A minibinder against an Erwiniaceae DnaB-like N-terminal domain protein

The surface this binder covers is strongly acidic. It belongs to a DNA helicase DnaB-like N-terminal domain-containing protein from Erwiniaceae, and comprises the end of a helix with its following loop, plus a second loop that runs into a strand. Two helices of an 80-residue minibinder lie across it. All structures and binding outcomes here are computed predictions, not experimental measurements.

Target sequence: MKKIIVPVSTDAMSRLDLERTIEGDLIEAILDSESFDEMCHRGIFERLNGALDINIDDYEDERITEAANLRVAREIISLEAEGLGEDNNIVQLLTMVDKAIEYDTGVFFFF

Starting binder sequence: NEIIRRFELKIEQYLERGPELRREIAAARRRARESAGGANGAADARALKRLQNKAPQHERSLERTKARLKRVVAVIEAEQ

Co-folded model of the target and the binder:
């Protein structure tokens, strides 16, 4: 089961690190294999990895934290999201990055 | 503890992946040498570079996971 997670506060992010989250700490999106494969095919993870020097990939756990990195991610994802419907996972990811910026936390990939 | 077991399985996966990645890099390096100047030379060079970039990222992910497990274990033990 693949998940994308945004903690709703810095305290929630600290609890996530320790596997001690409480109800309300996390915004979660679950990706099925077809959605994950489509996002990979569109190249969104490859572009994020190149820009941020990270490794979002199958069977990898990765994260985007810190405001500057989240803003870089937002720019990349917003370009890829152009013309896509609100049901598309790339548009959902853009919303989650906006939340991470708002909460001053991060976007976590548990793949 | 199921949380600790999940971390241990993830670390084991990273440790198994390390040698595989080194073998893939070696094979990609050979292909890039053999195809240099040919029709596939640029593509093979890019594939090699992508794999070479993954090696330090993989090591950072492994170390981060180990460090996180230590913190998780400490918290679980303090609760008992």
């Amino acid at each position: 089961m693949k998940k994308i997670i945004v903690p709703v506060s810095t305290d929630a992010m600290s609890r996530l690190d320790l596997e001690r989250t409480i109800e309300g700490d996390l915004i979660e999106a679950i990706l099925d294999s077809e959605s994950f494969d489509e996002m990979c095919h569109r190249g969104i993870f490859e572009r994020l990895n190149g820009a941020l020097d990270i490794n979002i990939d199958d069977y990898e756990d990765e994260r985007i934290t810190e405001a500057a990195n989240l803003r870089v991610a937002r720019e990349i994802i917003s370009l890829e999201a152009e013309g896509l419907g609100e049901d598309n996972n790339i548009v959902q990811l853009l919303t989650m990055v906006d939340k991470a910026i708002e909460y001053d936390t991060g976007v976590f990939f548990f793949f | 503890n199921e949380i600790i077991r999940r971390f241990e399985l993830k670390i084991e996966q990273y440790l198994e992946r390390g040698p595989e990645l080194r073998r893939e890099i070696a094979a990609a390096r050979r292909r890039a040498r053999e195809s240099a100047g040919g029709a596939n030379g640029a593509a093979d060079a890019r594939a090699l570079k992508r794999l070479q970039n993954k090696a330090p990222q993989h090591e950072r992910s492994l170390e981060r996971t180990k460090a996180r497990l230590k913190r998780v274990v400490a918290v679980i033990e303090a609760e008992q």

The starting sequence is the first working design, and each variant is made from and compared with the working design of the moment.

The first variant, F7L in helix 1, is far inferior by the score. The binder's Phe7 rests against target Glu19, whereas leucine finds no lasting contact, and binder Glu79 also stops lying against target Arg20. The broad ring probably fills a space that leucine cannot.

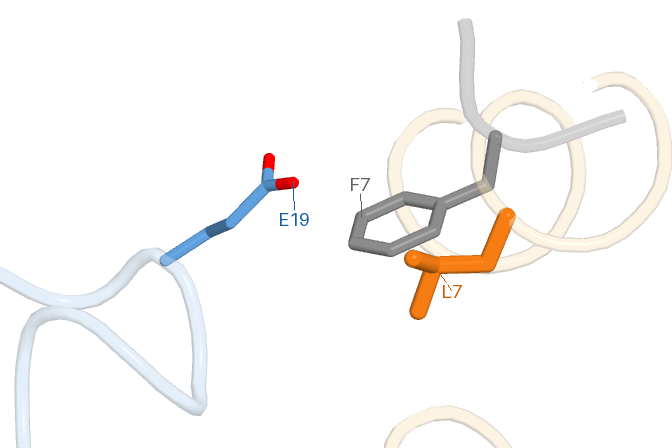
F7L beside target Glu19, with the old side chain gray, the new one orange and target residues blue. Here and below, any dashes link polar atoms that lie close in one sampled model; the text follows the consensus of the predictions, so the two can differ.

R60W and S61F together, in helix 2, give a markedly inferior score. Binder Arg60 forms a salt bridge with target Asp53 and hydrogen-bonds to its backbone, while binder Ser61 only grazes target Glu60 and Asp61. The variant cannot be placed reliably. Two bulky rings seem ill suited to these carboxylates, though their effects cannot be separated.

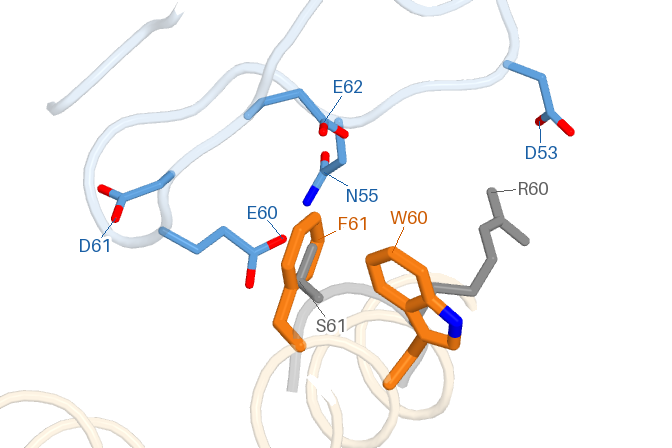
R60W and S61F with target Asp53, Asn55, Glu60, Asp61 and Glu62.

Pairing K10Y with Q57H is inferior by the score. Tyrosine gives up the salt bridge from binder Lys10 to target Asp61. Histidine keeps binder Gln57's hydrogen bond to target Asp53 and lies along Asp53, Ile54 and Asn55, but drops the bond to the Ile54 backbone. Binder Lys54 also loses its hydrogen bond to target Asn55. Either substitution could be responsible.

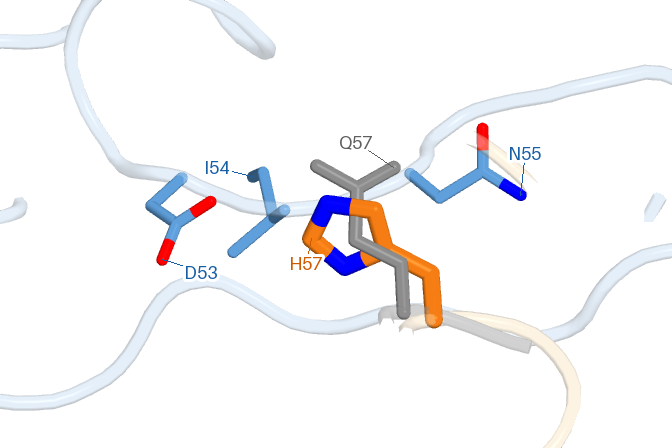
Q57H with target Asp53, Ile54 and Asn55.

With E79R, at the end of helix 2, the variant scores as greatly inferior. Binder Glu79 leans on target Arg20 and forms a salt bridge with it. Arginine puts a positive charge there instead, presumably turning attraction into repulsion.

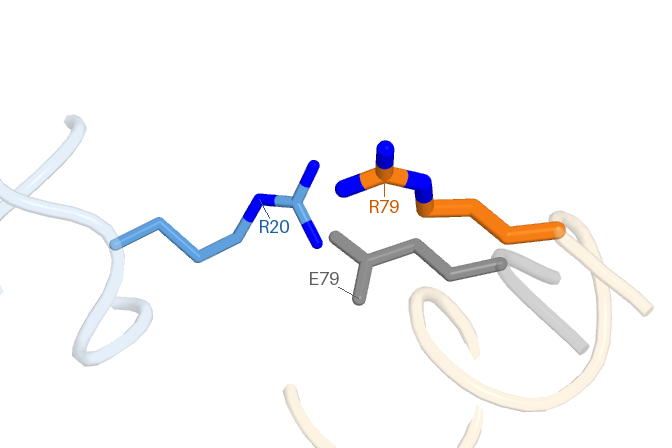
E79R next to target Arg20.

The score rates R68I with V72I, both in helix 2, far inferior. Binder Arg68 bridges target Asp17 and Glu19 and hydrogen-bonds to the backbone of Leu16 and Asp17, while binder Val72 touches target Leu18. No dependable binding arrangement emerges for the variant. Isoleucine cannot supply arginine's polar bonds, but the extra bulk at position 72 may also contribute.

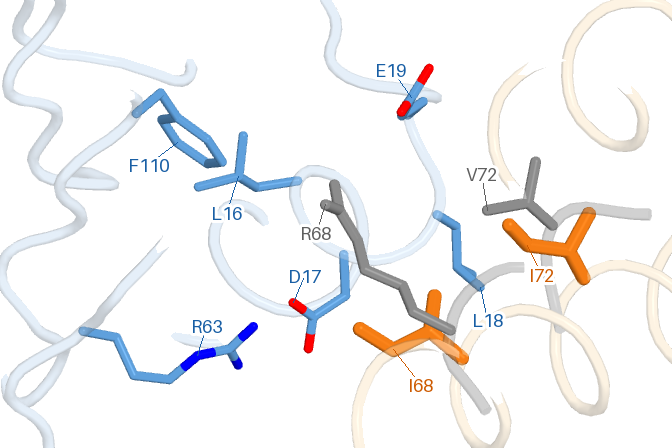
R68I and V72I near target Leu16, Asp17, Leu18 and Glu19.

I3H combined with R71H is inferior by a wide margin. Binder Ile3 sits against target Glu19; histidine keeps that contact, reaches Arg20 and bonds to the Glu19 backbone. At binder position 71, however, the salt bridge to target Asp17 disappears. Elsewhere, binder Arg6 and Ser61 gain contacts while Tyr14, Lys54 and Gln57 lose some. The interface seems to shift, and neither substitution can be singled out.

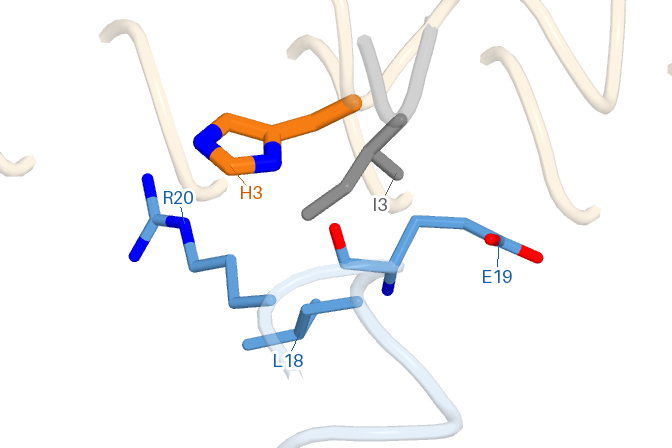
I3H with target Leu18, Glu19 and Arg20, the old binder overlaid on the new pose.

K10V, in helix 1, comes out much inferior by the score. The salt bridge from binder Lys10 to target Asp61 is beyond a short, uncharged valine, and the complex is no longer modelled with confidence. This suggests that the position needs reach and positive charge.

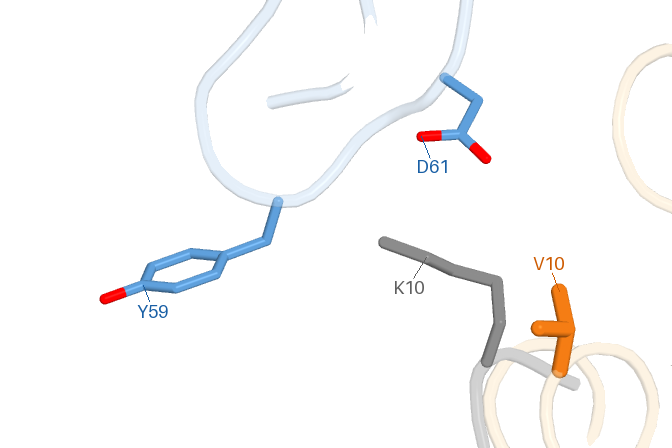
K10V near target Tyr59 and Asp61.

For I3N with K54N, the score is heavily inferior. Binder Ile3 covers part of target Glu19, and binder Lys54 bonds to target Asn55 and pairs with Asp57. With asparagine at both sites, the binder's placement becomes uncertain. Lost nonpolar contact, lost charge or both could account for it.

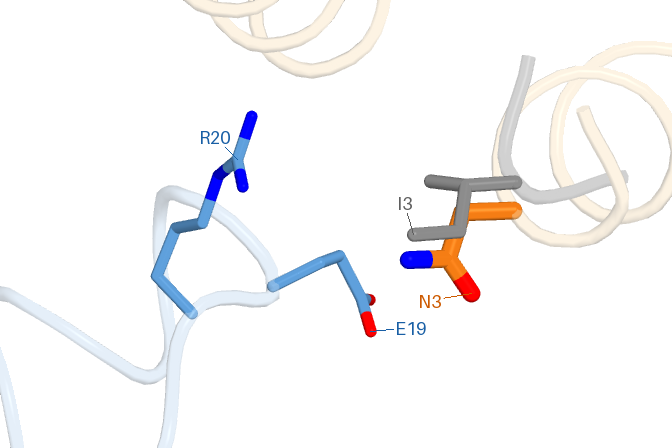
I3N near target Glu19 and Arg20.

Q57R, in helix 2, is superior by the score. Binder Gln57 hydrogen-bonds to target Asp53 and the Ile54 backbone and touches Asn55. Arginine stretches along all three residues and forms a salt bridge with Asp53, while binder Lys54 trades its hydrogen bond to target Asn55 for simple contact. A long, positive side chain appears to suit this acidic loop better than a neutral amide. This variant becomes the working design.

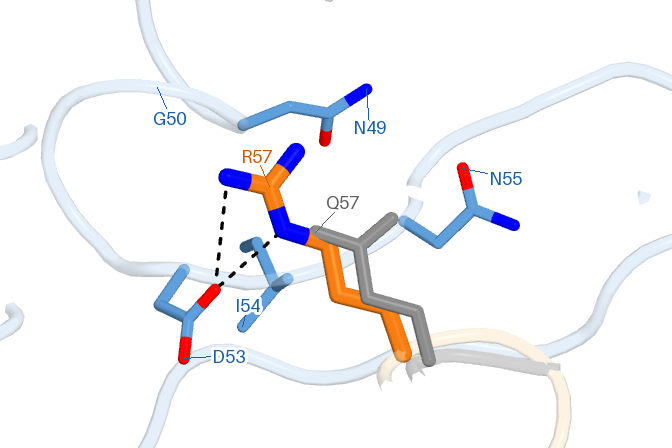
Q57R with target Asp53, Ile54 and Asn55.

The E79Y variant scores as inferior. Like binder Glu79, tyrosine lies against target Arg20, but it offers a hydrogen bond in place of the salt bridge. Together with E79R, this suggests an order of preference opposite Arg20: negative, then neutral, then positive.

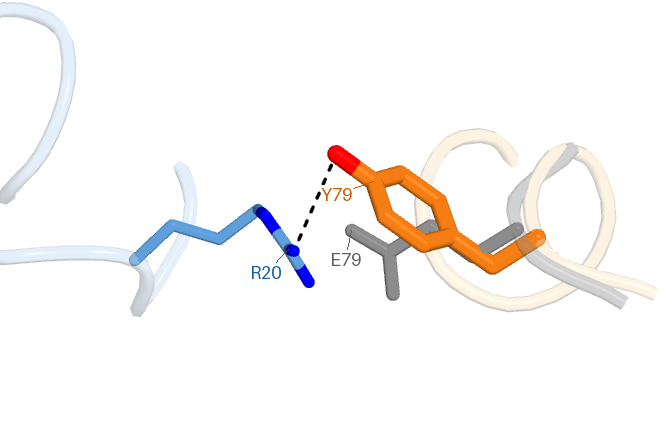
E79Y next to target Arg20.

R68A proves far inferior by the score. Alanine removes binder Arg68's salt bridges to target Asp17 and Glu19 and its backbone hydrogen bonds. Binder Arg71 also loses target Asp17, and binder Lys54 its contact with target Asn55. Arg68 therefore looks like an anchor, worth keeping despite the like charge of target Arg63 nearby.

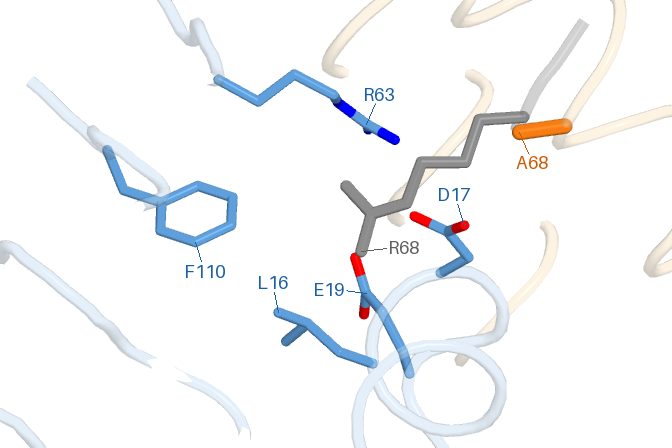
R68A with target Leu16, Asp17, Glu19 and Arg63.

By the score, R6N in helix 1 is inferior. Binder Arg6 forms a salt bridge with target Glu19, and asparagine has no persistent partner on the target. Asparagine is also a poor helix former, so the lost contact need not be the cause.

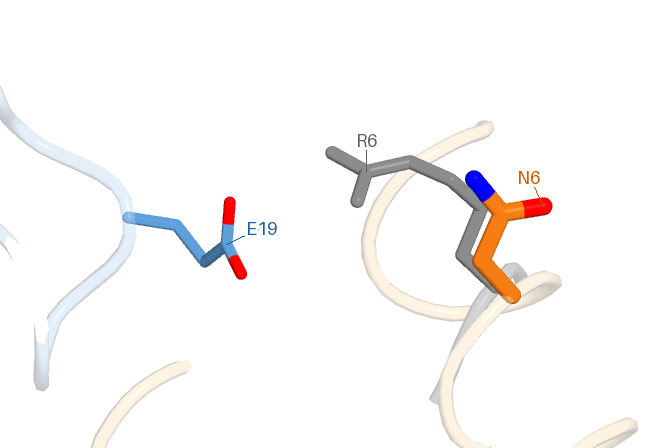
R6N near target Glu19.

R6L together with R68H is sharply inferior. Leucine gives up binder Arg6's bridge to target Glu19. Histidine at binder position 68 still touches and hydrogen-bonds to target Asp17, but lacks arginine's salt bridges and its bond to the Leu16 backbone. Binder Lys10, Lys54 and Val72 lose contacts too. A weakened anchor would fit the R68A result, although this pair does not isolate it.

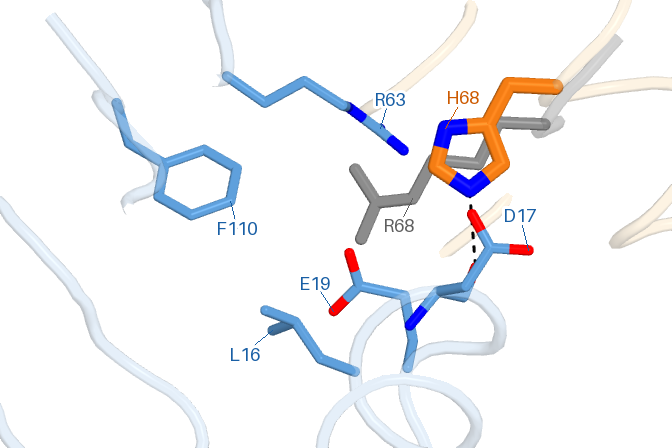
R68H with target Leu16, Asp17, Glu19 and Arg63.

R6Q leaves the score about level, and the working design keeps Arg6. Glutamine loses the salt bridge to target Glu19 just as asparagine does, so that bridge appears dispensable. The contacts do not explain why the two amides differ; glutamine's greater ease in a helix is one possibility.

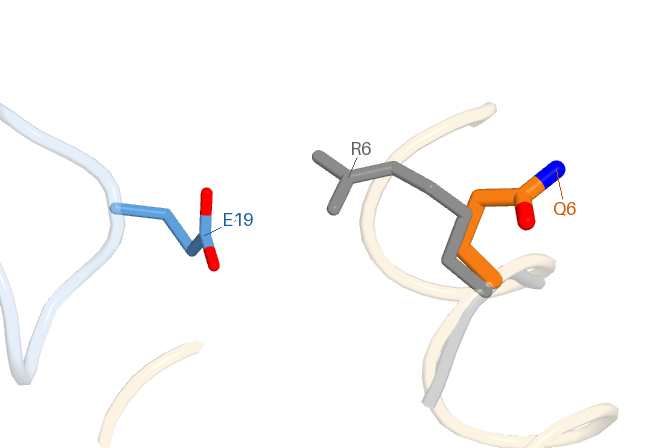
R6Q near target Glu19.

Q13Y in helix 1 with S61N in helix 2 is superior by the score. Binder Gln13 only brushes target Tyr59, whereas tyrosine settles against it and hydrogen-bonds to the backbone of target Asp58. Binder Ser61 hardly reaches the target's strand, whereas asparagine donates hydrogen bonds to its Glu60 and Glu62. In addition, binder Lys10 bonds to the target's Tyr59 backbone, binder Lys54 regains its bond to target Asn55, and binder Arg64 rests against target Arg63. Both substitutions add contacts, so the credit cannot be divided. They join Q57R in the working design.

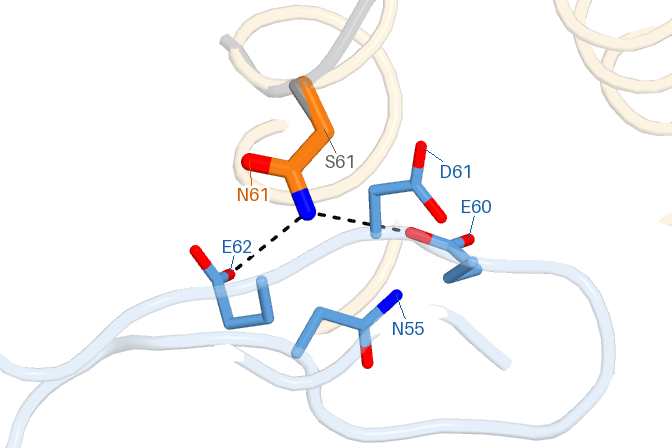
S61N with target Asn55, Glu60, Asp61 and Glu62.

K10P yields a vastly inferior score. Binder Lys10 now bonds to the target's Tyr59 backbone as well as pairing with Asp61, which proline scarcely reaches. Binder Glu79 also slips from its position against target Arg20. Proline may distort helix 1, but it also shares with valine and tyrosine the lack of a positive charge.

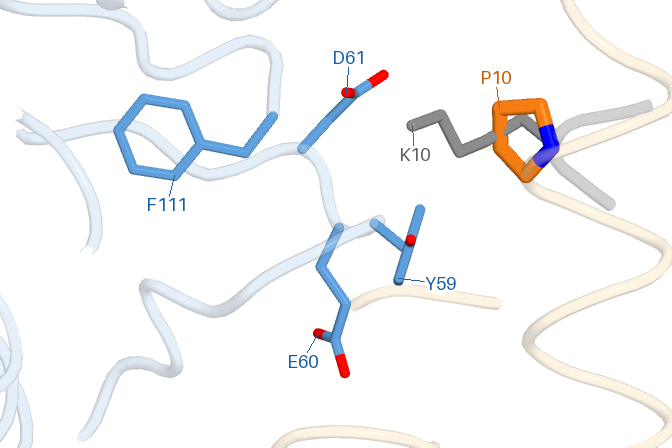
K10P with target Tyr59, Glu60, Asp61 and Phe111.

The best design overall carries Q13Y, Q57R and S61N. It is far superior to the start by the score, and its interface is predicted with confidence.

Final binder sequence: NEIIRRFELKIEYYLERGPELRREIAAARRRARESAGGANGAADARALKRLQNKAPRHERNLERTKARLKRVVAVIEAEQ

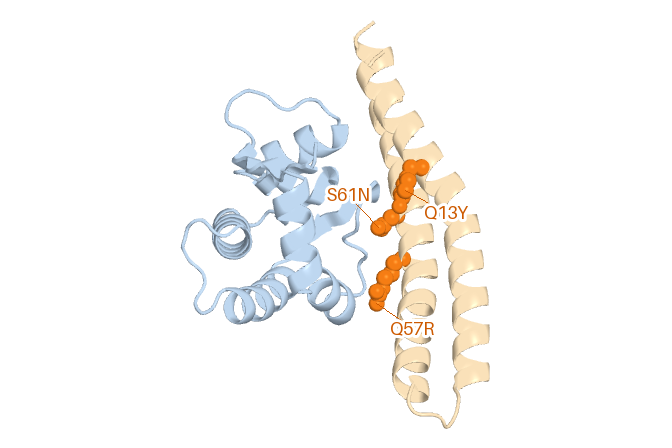
The final complex, with the target pale blue, the binder pale orange and side chains that differ from the start as orange spheres.

The predictions favor long, positive side chains facing this target's carboxylates. The clearest cases are binder Arg68 against target Asp17 and Glu19, binder Lys10 against target Asp61, and binder Arg57 along target Asp53 to Asn55. The binder's Lys54, Arg60 and Arg71 fit the same pattern, though they are only changed in pairs, while Arg6 can give way to glutamine. Opposite target Arg20 the preference reverses, and binder position 79 does best with glutamate.

Among uncharged side chains, the models favor Phe7 over target Glu19 and, as a pair, Tyr13 against target Tyr59 with Asn61 bonding to target Glu60 and Glu62. Binder Val72 and Val75 cover target Leu18, but their individual worth is untested. The predictions argue against removing the charge at binder position 10 or 68, swapping Phe7 for leucine, placing asparagine at 6, putting large rings at both 60 and 61, or facing target Arg20 with another arginine.